Binding the serine face of an acyl carrier protein

The most distinctive residue on this surface is a serine. In acyl carrier proteins it is the attachment point for the phosphopantetheine arm that carries the growing acyl chain. Here it serves as a landmark: the binder, a small protein of 93 residues, sits over it and the surfaces on either side. The target is an acyl carrier protein from Cyanobacteriota, and the sequence may be one domain of it.

Target sequence: MNTFESIQNTIYDVILMVIPYIEPEELQEDTDIFSLGLDSVNAMRLILHLQTEFGIGFGTADINFENFKTIANIARTVEQKVMLEMVSV
Starting binder: SEEEEEEEAIEDFKKKLKELKDEFKKNGDSDEFQNSVLEAVVDFLEKHPGASFDVRLRVLRIALRIFEETGLEEFADVFQRLINFFDEIERRR

Predicted structure:
């Protein structure tokens, strides 16, 4: 299992937690989560949980629909931020 | 009344942020401060899902101001982006 896959799995679980009315079968790695009804409060919850789970901080350039549209896109963004945090140490 | 409960909740939220600011001034941990403020905002919004747009905006602006007061301009910029992004989400829905 690679780091990207574990990131995706974590994101999957967080999304089901913040949008509890989604059927798990509706959510795949390329599903547009805004089309599933992610609202602003739950988006803030998602951002908070990702920051705490991965020890990262999203910047202004990271926060947009494209980066948060799908599990795969979120995972790429998280992976990039995790890499940056490791380098700055 | 519900309005009185909302105003009391906002005052409690302000007190919580003041505590977080004081802790930040003691320990200097700006990342913990950012996450704790965001957590307080999320907690408020989850506990008050029927809050009007005006009440939600007040809470978000109070949090924005706390970052400005502490000189954390980068976090303030990020939080302003979050406010704008949340408005974009609501318009898309």
């Amino acid at each position: 299992m690679n780091t990207f896959e574990s990131i995706q799995n974590t994101i999957y679980d967080v999304i089901l937690m913040v949008i509890p009315y989604i059927e798990p079968e509706e959510l795949q790695e390329d599903t547009d989560i805004f089309s599933l009804g992610l609202d602003s409060v739950n988006a803030m919850r998602l951002i908070l949980h990702l920051q705490t789970e991965f020890g990262i901080g999203f910047g202004t350039a990271d926060i947009n629909f494209e980066n948060f549209k799908t599990i795969a896109n979120i995972a790429r963004t998280v992976e990039q931020k995790v890499m940056l945090e490791m380098v700055s140490v | 009344s519900e309005e009185e409960e909302e105003e009391e909740a906002i005052e409690d939220f302000k007190k919580k942020l003041k505590e977080l600011k004081d802790e930040f001034k003691k320990n200097g941990d700006s990342d913990e401060f950012q996450n704790s403020v965001l957590e307080a905002v999320v907690d408020f919004l989850e506990k008050h899902p029927g809050a009007s747009f005006d009440v939600r905006l007040r809470v978000l602006r109070i949090a924005l101001r706390i970052f400005e007061e502490t000189g954390l301009e980068e976090f303030a910029d990020v939080f302003q982006r979050l406010i704008n992004f949340f408005d974009e989400i609501e318009r898309r829905r």

The serine is S40 of the target. Beside it lie acidic D39 and a greasy patch that includes F34, I63 and F65. Further along the target's helix come V41, M44, R45 and L48. The binder covers this ground with two helices. Its helix 2 lies over M44, R45 and L48, while its helix 4 runs past T60, I63, F65 and S40, ending near D39.

Everything here, structures and outcomes alike, is a computer prediction that no experiment has tested. Each mutant is built from the best design so far and replaces it only if its predicted binding is stronger. Before reading each outcome, try to guess it from the chemistry.

The first mutant carries one change, I89K. In the starting design, I89 on the binder's helix 4 packs against F34, D39, S40 and F65 of the target. Predicted binding is far weaker, so the starting design remains the best design so far. The model gives no reliable placement for K89, so its new contacts cannot be read. A likely reason is that a charged side chain is costly beside F34 and F65, even with acidic D39 close by.

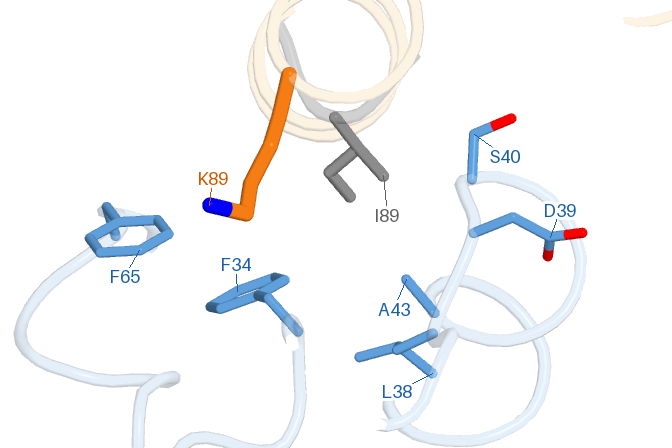
Close-up of I89K, with the old side chain in gray, the new one in orange and target residues F34, L38, D39, S40, A43 and F65 in blue. Here and below, any dashes link polar atoms that lie close in one sampled model; the text follows the consensus of the predictions, so the two can differ.

The second mutant combines E39Q, E46D, F85M and F86L. Before the changes, E39 packs on L48, E46 forms a salt bridge with R45, F85 packs on F34, I63, N64 and F65, and F86 packs on S40, A43 and M44. Predicted binding is far weaker. Q39 and D46 keep their partners, but M85 reaches only N64 and F65, and L86 loses A43. The binder's R56 gains a hydrogen bond to S40, while I89 loses S40 and R93 loses D39. The loss of two aromatic rings may matter, but the four changes cannot be separated.

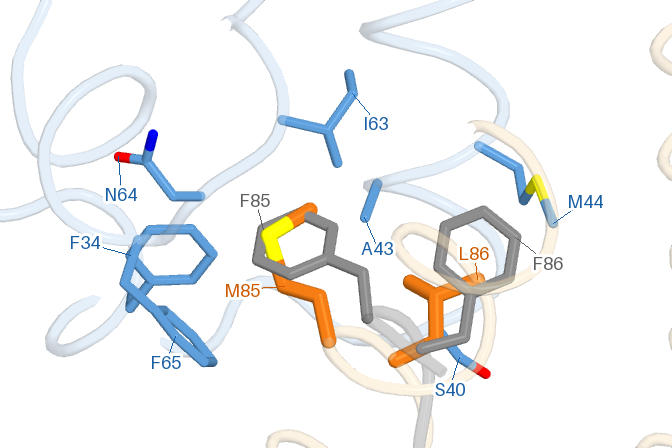
Close-up of F85M and F86L, with target residues F34, S40, A43, M44, I63, N64 and F65.

Next comes L82F alone. L82, on helix 4, packs on the target's I63. The larger phenylalanine makes predicted binding weaker, and the leucine stays. F82 still packs on I63 and adds I47, while V41 of the binder loses M44. More contact at the changed position is therefore not enough. The extra bulk may be hard to fit here.

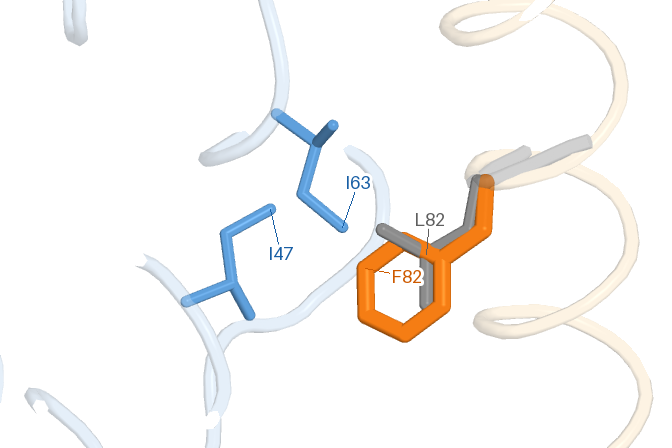
Close-up of L82F, with target residues I47 and I63.

F85H is also a single change. F85 lies across F34, I63, N64 and F65, in the greasy part of the site. With histidine there, predicted binding is far weaker. No trustworthy pose comes out for H85, so its contacts are unknown. Histidine is aromatic too, but smaller and more polar, which probably suits these greasy neighbors less well.

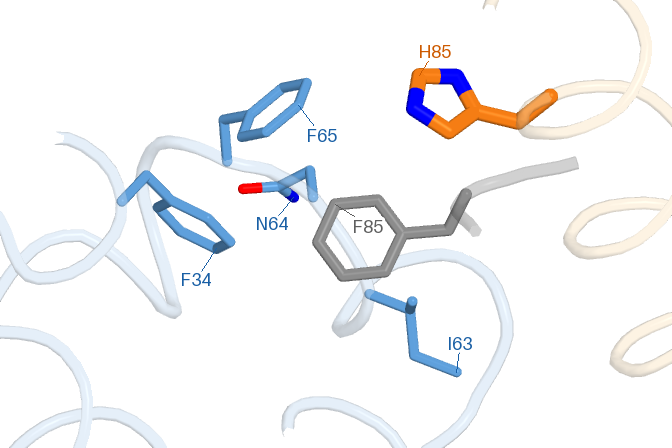
Close-up of F85H, the variant laid onto the earlier design's pose, with target residues F34, I63, N64 and F65.

On helix 2, L45I swaps one greasy residue for another of the same size. L45 packs on the target's V41. Predicted binding is weaker, and the starting design is still the best design so far. I45 keeps V41, but contacts shift elsewhere: the binder's L60 gains M44, L38 and V41 both lose M44, and V78 loses T60. The two side chains differ in shape rather than polarity, and the contacts do not show clearly why that matters.

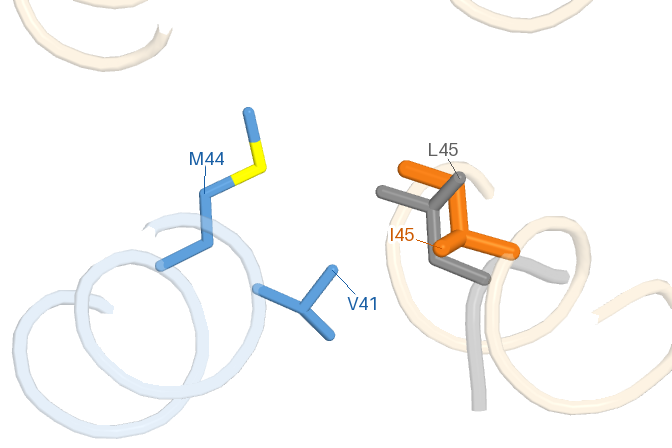
Close-up of L45I, with target residues V41 and M44.

I89L returns to the position that packs on F34, D39, S40 and F65, this time with a greasy replacement. Predicted binding is far weaker. L89 still packs on F34, D39 and F65 but no longer on S40. Since isoleucine and leucine are equally large and similarly greasy, the likely issue is shape: the two branch at different points.

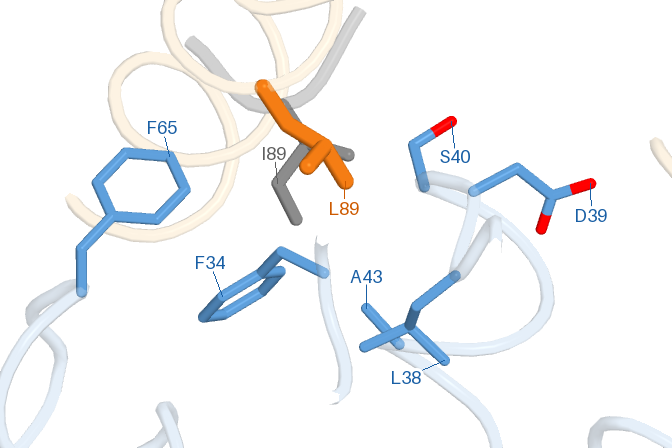
Close-up of I89L, with target residues F34, L38, D39, S40, A43 and F65.

F86L now stands alone. F86 packs on S40, A43 and M44 of the target. Predicted binding is weaker, though the drop is smaller than in the four-change mutant that included it. L86 keeps S40 and M44 and loses A43, and the neighboring L82 loses I63. Leucine is smaller and has no aromatic ring, so it probably covers this spot less fully.

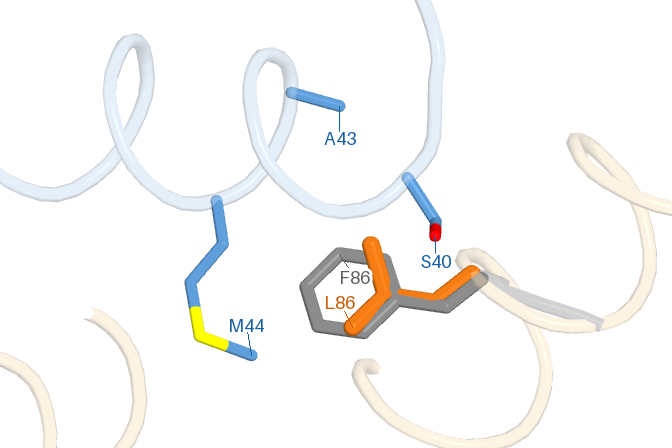
Close-up of F86L, with target residues S40, A43 and M44.

The following mutant has four changes: E46F, R81N, E88N and I89Q. The old residues form a salt bridge with R45 (E46), pack on T60 and I63 with a hydrogen bond to the backbone of I63 (R81), pack on F65 (E88), and pack on F34, D39, S40 and F65 (I89). Predicted binding is far weaker. None of the new side chains has a dependable placement. Losing the charge opposite R45 and putting a polar group at 89 are both plausible costs, but nothing here tells them apart.

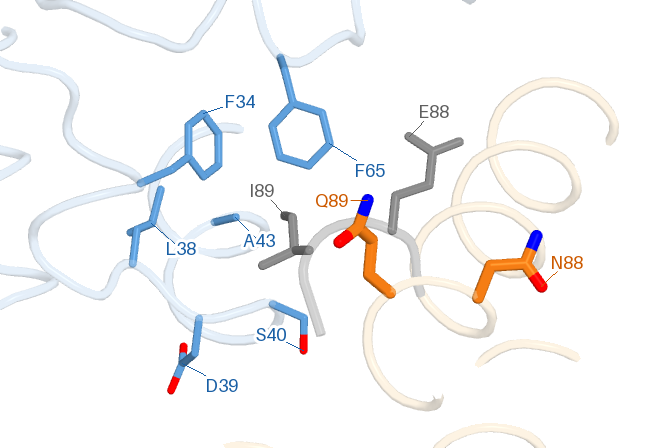
Close-up of I89Q and E88N, the variant laid onto the earlier design's pose, with target residues F34, L38, D39, S40, A43 and F65.

V41T, V42M, I89S and R92N come together next. V41 packs on M44, and V42 on M44, R45 and L48. I89 holds its usual four neighbors, and R92 pairs with D32 in a salt bridge while packing on F65. Predicted binding is far weaker, and again the new contacts cannot be read with confidence. Small, polar serine is a poor match for the greasy surroundings of 89, and asparagine cannot replace the charge of R92, but the blame cannot be divided.

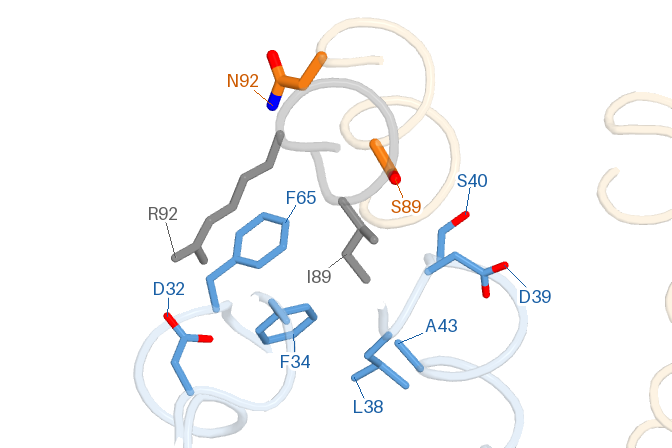
Close-up of I89S and R92N, with target residues D32, F34, L38, D39, S40, A43 and F65.

Another mutant works along helix 4 and the binder's end: D77F, R81A, E90D and R93H. D77 only grazes T60. R81 packs on T60 and I63 and hydrogen-bonds to the backbone of I63. E90 packs on S40 and hydrogen-bonds to both its side chain and its backbone, and R93 packs on D39. Predicted binding is weaker. F77 still only grazes T60, A81 keeps T60 alone, D90 retains both hydrogen bonds without the packing, and H93 lightly touches L38. Elsewhere, the binder's L38 loses M44. Alanine is too short to replace R81's hydrogen bond, a possible part of the cost.

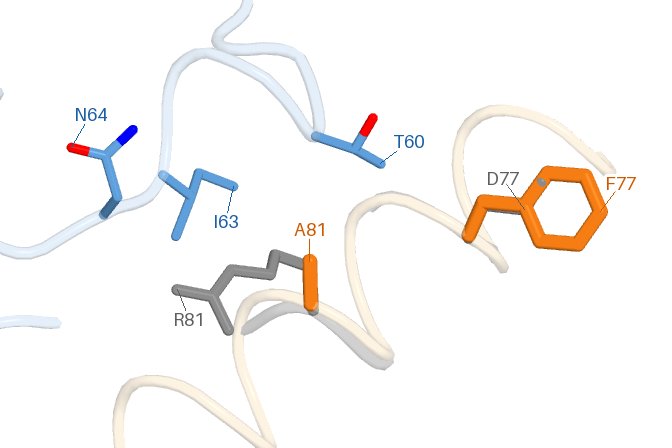
Close-up of R81A and D77F, with target residues T60, I63 and N64.

R81A reappears with N35Q, E46Q and D77V. N35 hydrogen-bonds to Q51, E46 forms the salt bridge with R45, D77 grazes T60, and R81 has the contacts just described. Predicted binding is weaker. Q35 hydrogen-bonds to T52 instead, Q46 packs on R45 without a salt bridge, V77 still grazes T60, and A81 keeps only T60. F85 gains I47 and F68, while L38 and V41 of the binder lose M44 and V78 loses T60. Two polar links are lost, at 46 and 81, and either could contribute.

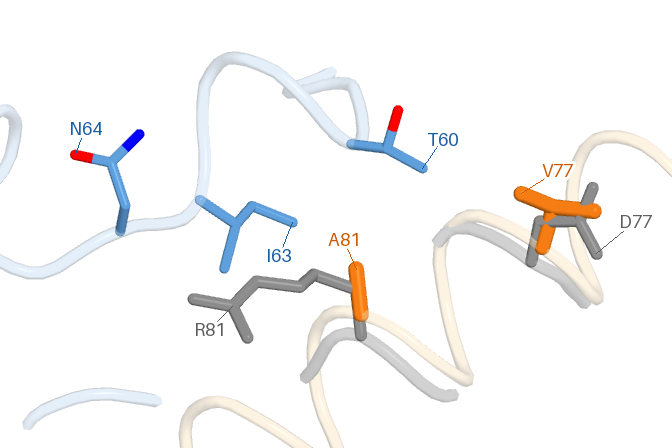
Close-up of R81A and D77V, with target residues T60, I63 and N64.

The next four changes are L38A, L45V, I89V and R92Y. L38 packs on M44 and L48, L45 on V41, and I89 on F34, D39, S40 and F65. R92 pairs with D32 and packs on F65. Predicted binding is far weaker. A38 merely brushes L48 and Q51, V45 moves to R45, V89 keeps all four neighbors, and Y92 packs on F34 and F65 without the salt bridge. Other contacts appear, from F53 to S40, R56 to V41 and L60 to M44. N35 loses its hydrogen bond to Q51, E39 loses L48 and V41 loses M44. Alanine's small size at 38 is one plausible cause among several.

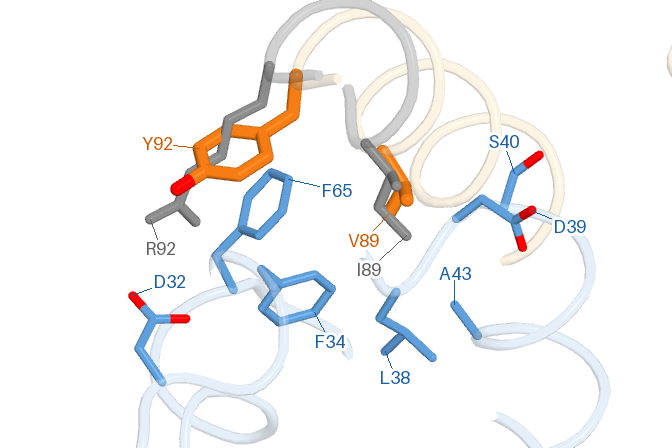
Close-up of I89V and R92Y, with target residues D32, F34, L38, D39, S40, A43 and F65.

F85L tests a greasy, non-aromatic residue where F85 packs on F34, I63, N64 and F65. Predicted binding is weaker, so phenylalanine stays in the best design so far. L85 holds I63 and F65 but loses F34 and N64. L60 gains M44, and E90 loses its hydrogen bond to the backbone of S40. The smaller side chain likely fills less of the space. The penalty is milder than with histidine, which fits a preference for greasy character as well as size.

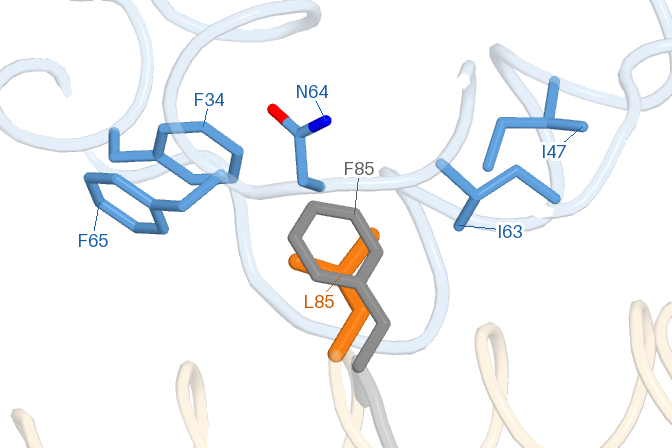
Close-up of F85L, with target residues F34, I47, I63, N64 and F65.

The four changes R81A, L82M, F85I and I89V all fall on helix 4. R81 packs on T60 and I63 and hydrogen-bonds to the backbone of I63, L82 packs on I63, and F85 and I89 cover the greasy patch as before. Predicted binding is far weaker. A81 keeps only I63, M82 reaches I47 and I63, I85 loses F65, and V89 is left with F34 and D39. L60 gains M44, but E90 loses its packing on S40 and its hydrogen bond to that residue's backbone, and R93 loses D39. Three of the four replacements are smaller, which may leave the surface poorly filled.

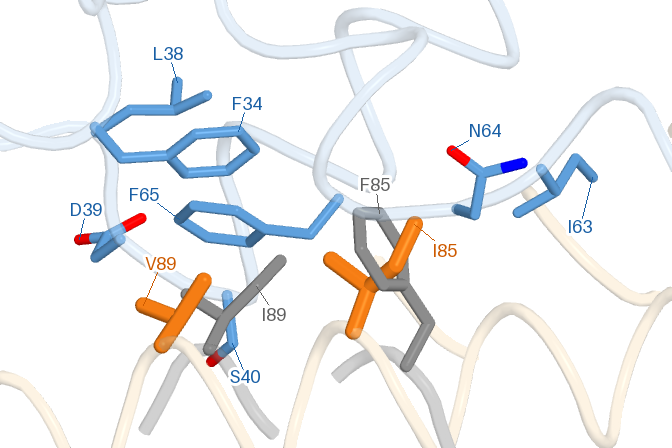
Close-up of I89V and F85I, with target residues F34, L38, D39, S40, I63, N64 and F65.

At the end of the binder, R93E reverses a charge. R93 packs on the target's D39, an apparently sensible match of opposite charges. Predicted binding is stronger, and R93E is carried forward in the new best design so far. E93 barely contacts D39. L60 gains M44 and F86 gains V41, while L38 and V41 of the binder lose M44 and E90 loses its hydrogen bond to the backbone of S40. Simple charge matching would favor arginine, and the contacts do not explain the improvement.

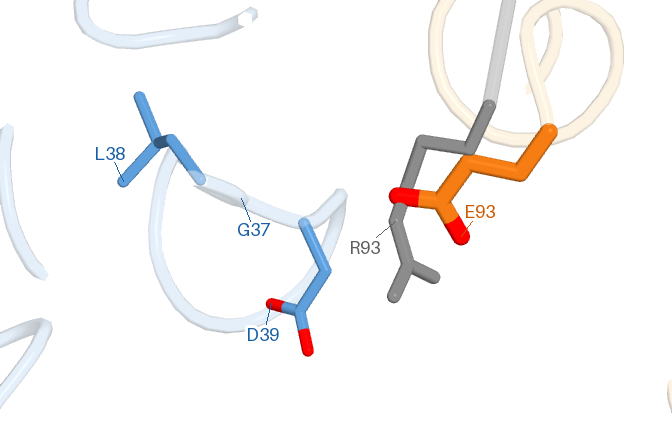
Close-up of R93E, with target residues G37, L38 and D39.

E93Q asks whether the new negative charge is needed. E93 has only that faint contact with D39. Predicted binding is essentially unchanged, so E93 stays. Q93 makes a hydrogen bond to the backbone of L38 in the target, yet this brings no visible gain. Because neutral glutamine does about as well, the benefit at 93 may come from removing arginine rather than from adding a negative charge.

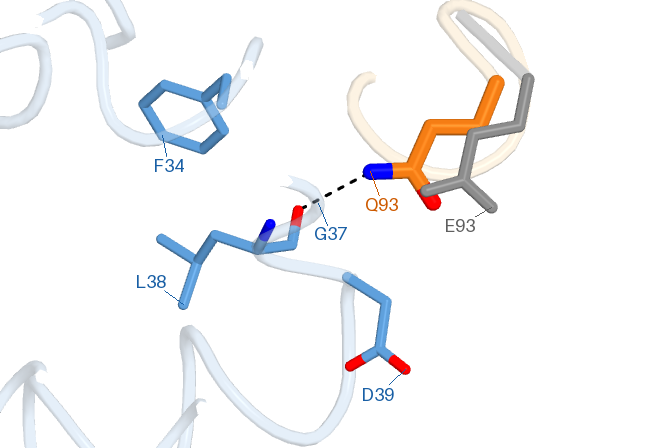
Close-up of E93Q, with target residues F34, G37, L38 and D39.

Now D31R, V42I, D43N and E90H are made together. D31 has no steady contact with the target. V42 packs on M44 and R45, D43 forms a salt bridge with R45, and E90 packs on and hydrogen-bonds to S40. Predicted binding is stronger, and all four changes join R93E in the best design so far. R31 forms a salt bridge with E85 and a hydrogen bond to the backbone of G55. I42 packs on M44, R45 and L48, N43 hydrogen-bonds to R45, and H90 only grazes S40. E93 now hydrogen-bonds to S40, both side chain and backbone. Arginine's charge suits E85, but no single change can claim the gain.

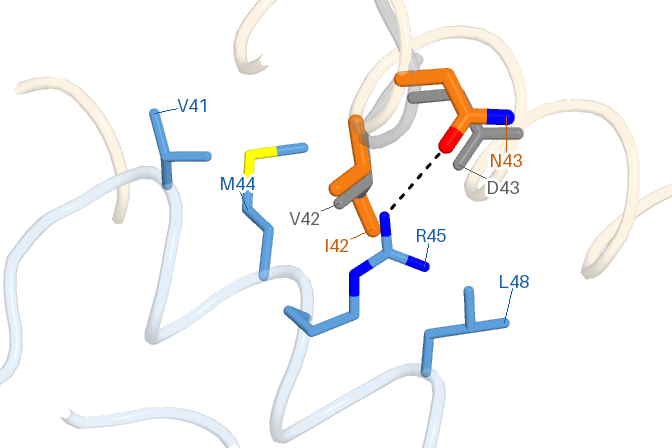
Close-up of V42I and D43N, with target residues V41, M44, R45 and L48.

From that design come N35L, V41A, N43D and R91D. N35 packs on L48 and T52 and hydrogen-bonds to Q51. V41 barely meets M44, N43 hydrogen-bonds to R45, and R91 has no steady contact. Predicted binding is about the same, so none of these changes is kept. L35 packs on L48, Q51 and T52 without the hydrogen bond, A41 touches nothing steadily, D43 restores the salt bridge with R45, and D91 remains free of the target. R31 adds a hydrogen bond to the backbone of I56. Small gains and losses may cancel.

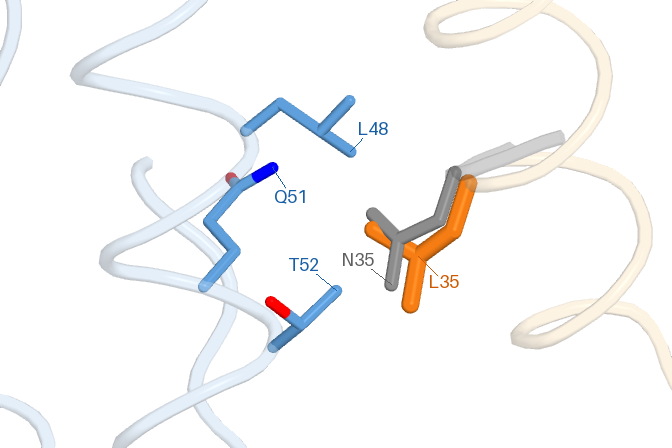
Close-up of N35L, with target residues L48, Q51 and T52.

L82Q, F85L, F86Y and I89S alter the core of helix 4. L82 packs on I47 and I63, F85 on I47, I63, N64 and F65, F86 on S40, V41 and M44, and I89 on F34, D39, S40 and F65. Predicted binding is far weaker. Q82 keeps both partners, L85 packs on F34, N64 and F65, Y86 shifts to D39 and S40, and S89 retains only F34. More polar or smaller side chains probably suit this greasy surface poorly, though their separate costs are hidden.

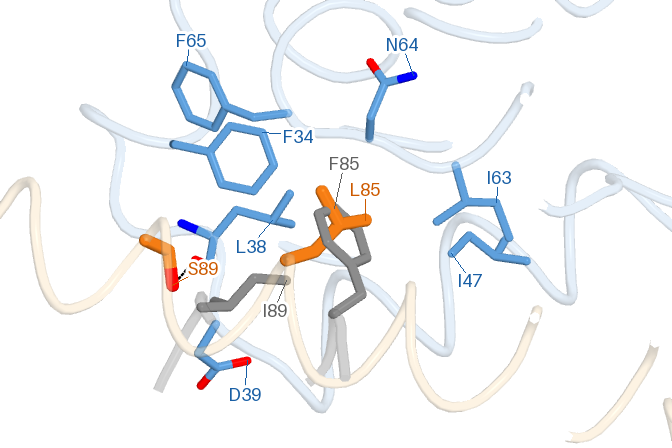
Close-up of F85L and I89S, with target residues F34, L38, D39, I47, I63, N64 and F65.

The overall best design is therefore the starting binder with R93E, D31R, V42I, D43N and E90H. Its predicted binding is stronger than the starting design's, and its interface is modelled with confidence.

Final binder: SEEEEEEEAIEDFKKKLKELKDEFKKNGDSREFQNSVLEAVINFLEKHPGASFDVRLRVLRIALRIFEETGLEEFADVFQRLINFFDEIHRRE

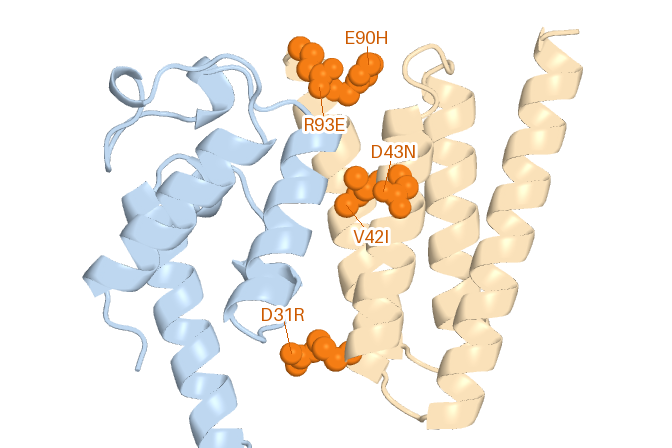
The whole final complex, with the target in pale blue, the binder in pale orange and the side chains that differ from the start as orange spheres.

What does this target want from a binder? The predictions favor a greasy, closely shaped helix over the patch beside S40. Isoleucine at 89 is the clearest case: leucine or lysine alone makes predicted binding far weaker, and every mixed mutant that changes I89 also falls far behind. Phenylalanine is favored at 85, where leucine alone costs something and histidine alone costs much more. Phenylalanine also beats leucine at 86, and leucine beats phenylalanine at 82. On helix 2, leucine is preferred to isoleucine at 45. Similar polarity is no guarantee of a safe swap.

Around this core, polar partners look useful, but the evidence is less direct. R45 can be met by an acid at 46 and by asparagine or aspartate at 43. R81 links to the backbone of I63, and every mutant that removes it is predicted to be weaker, always alongside other changes. Arginine at 31 can meet E85 and the loop at G55, but it arrived with three other changes, so its own value is unproven. Near D39, the predictions favor glutamate or glutamine over arginine at 93, for reasons the contacts leave open.

The things to avoid are charged or polar side chains at 89, smaller replacements for the phenylalanines at 85 and 86, and extra bulk at 82. It is also unwise to judge a change by its number of contacts: F82 gained a neighbor and lost ground, while E93 improved the prediction despite touching D39 less.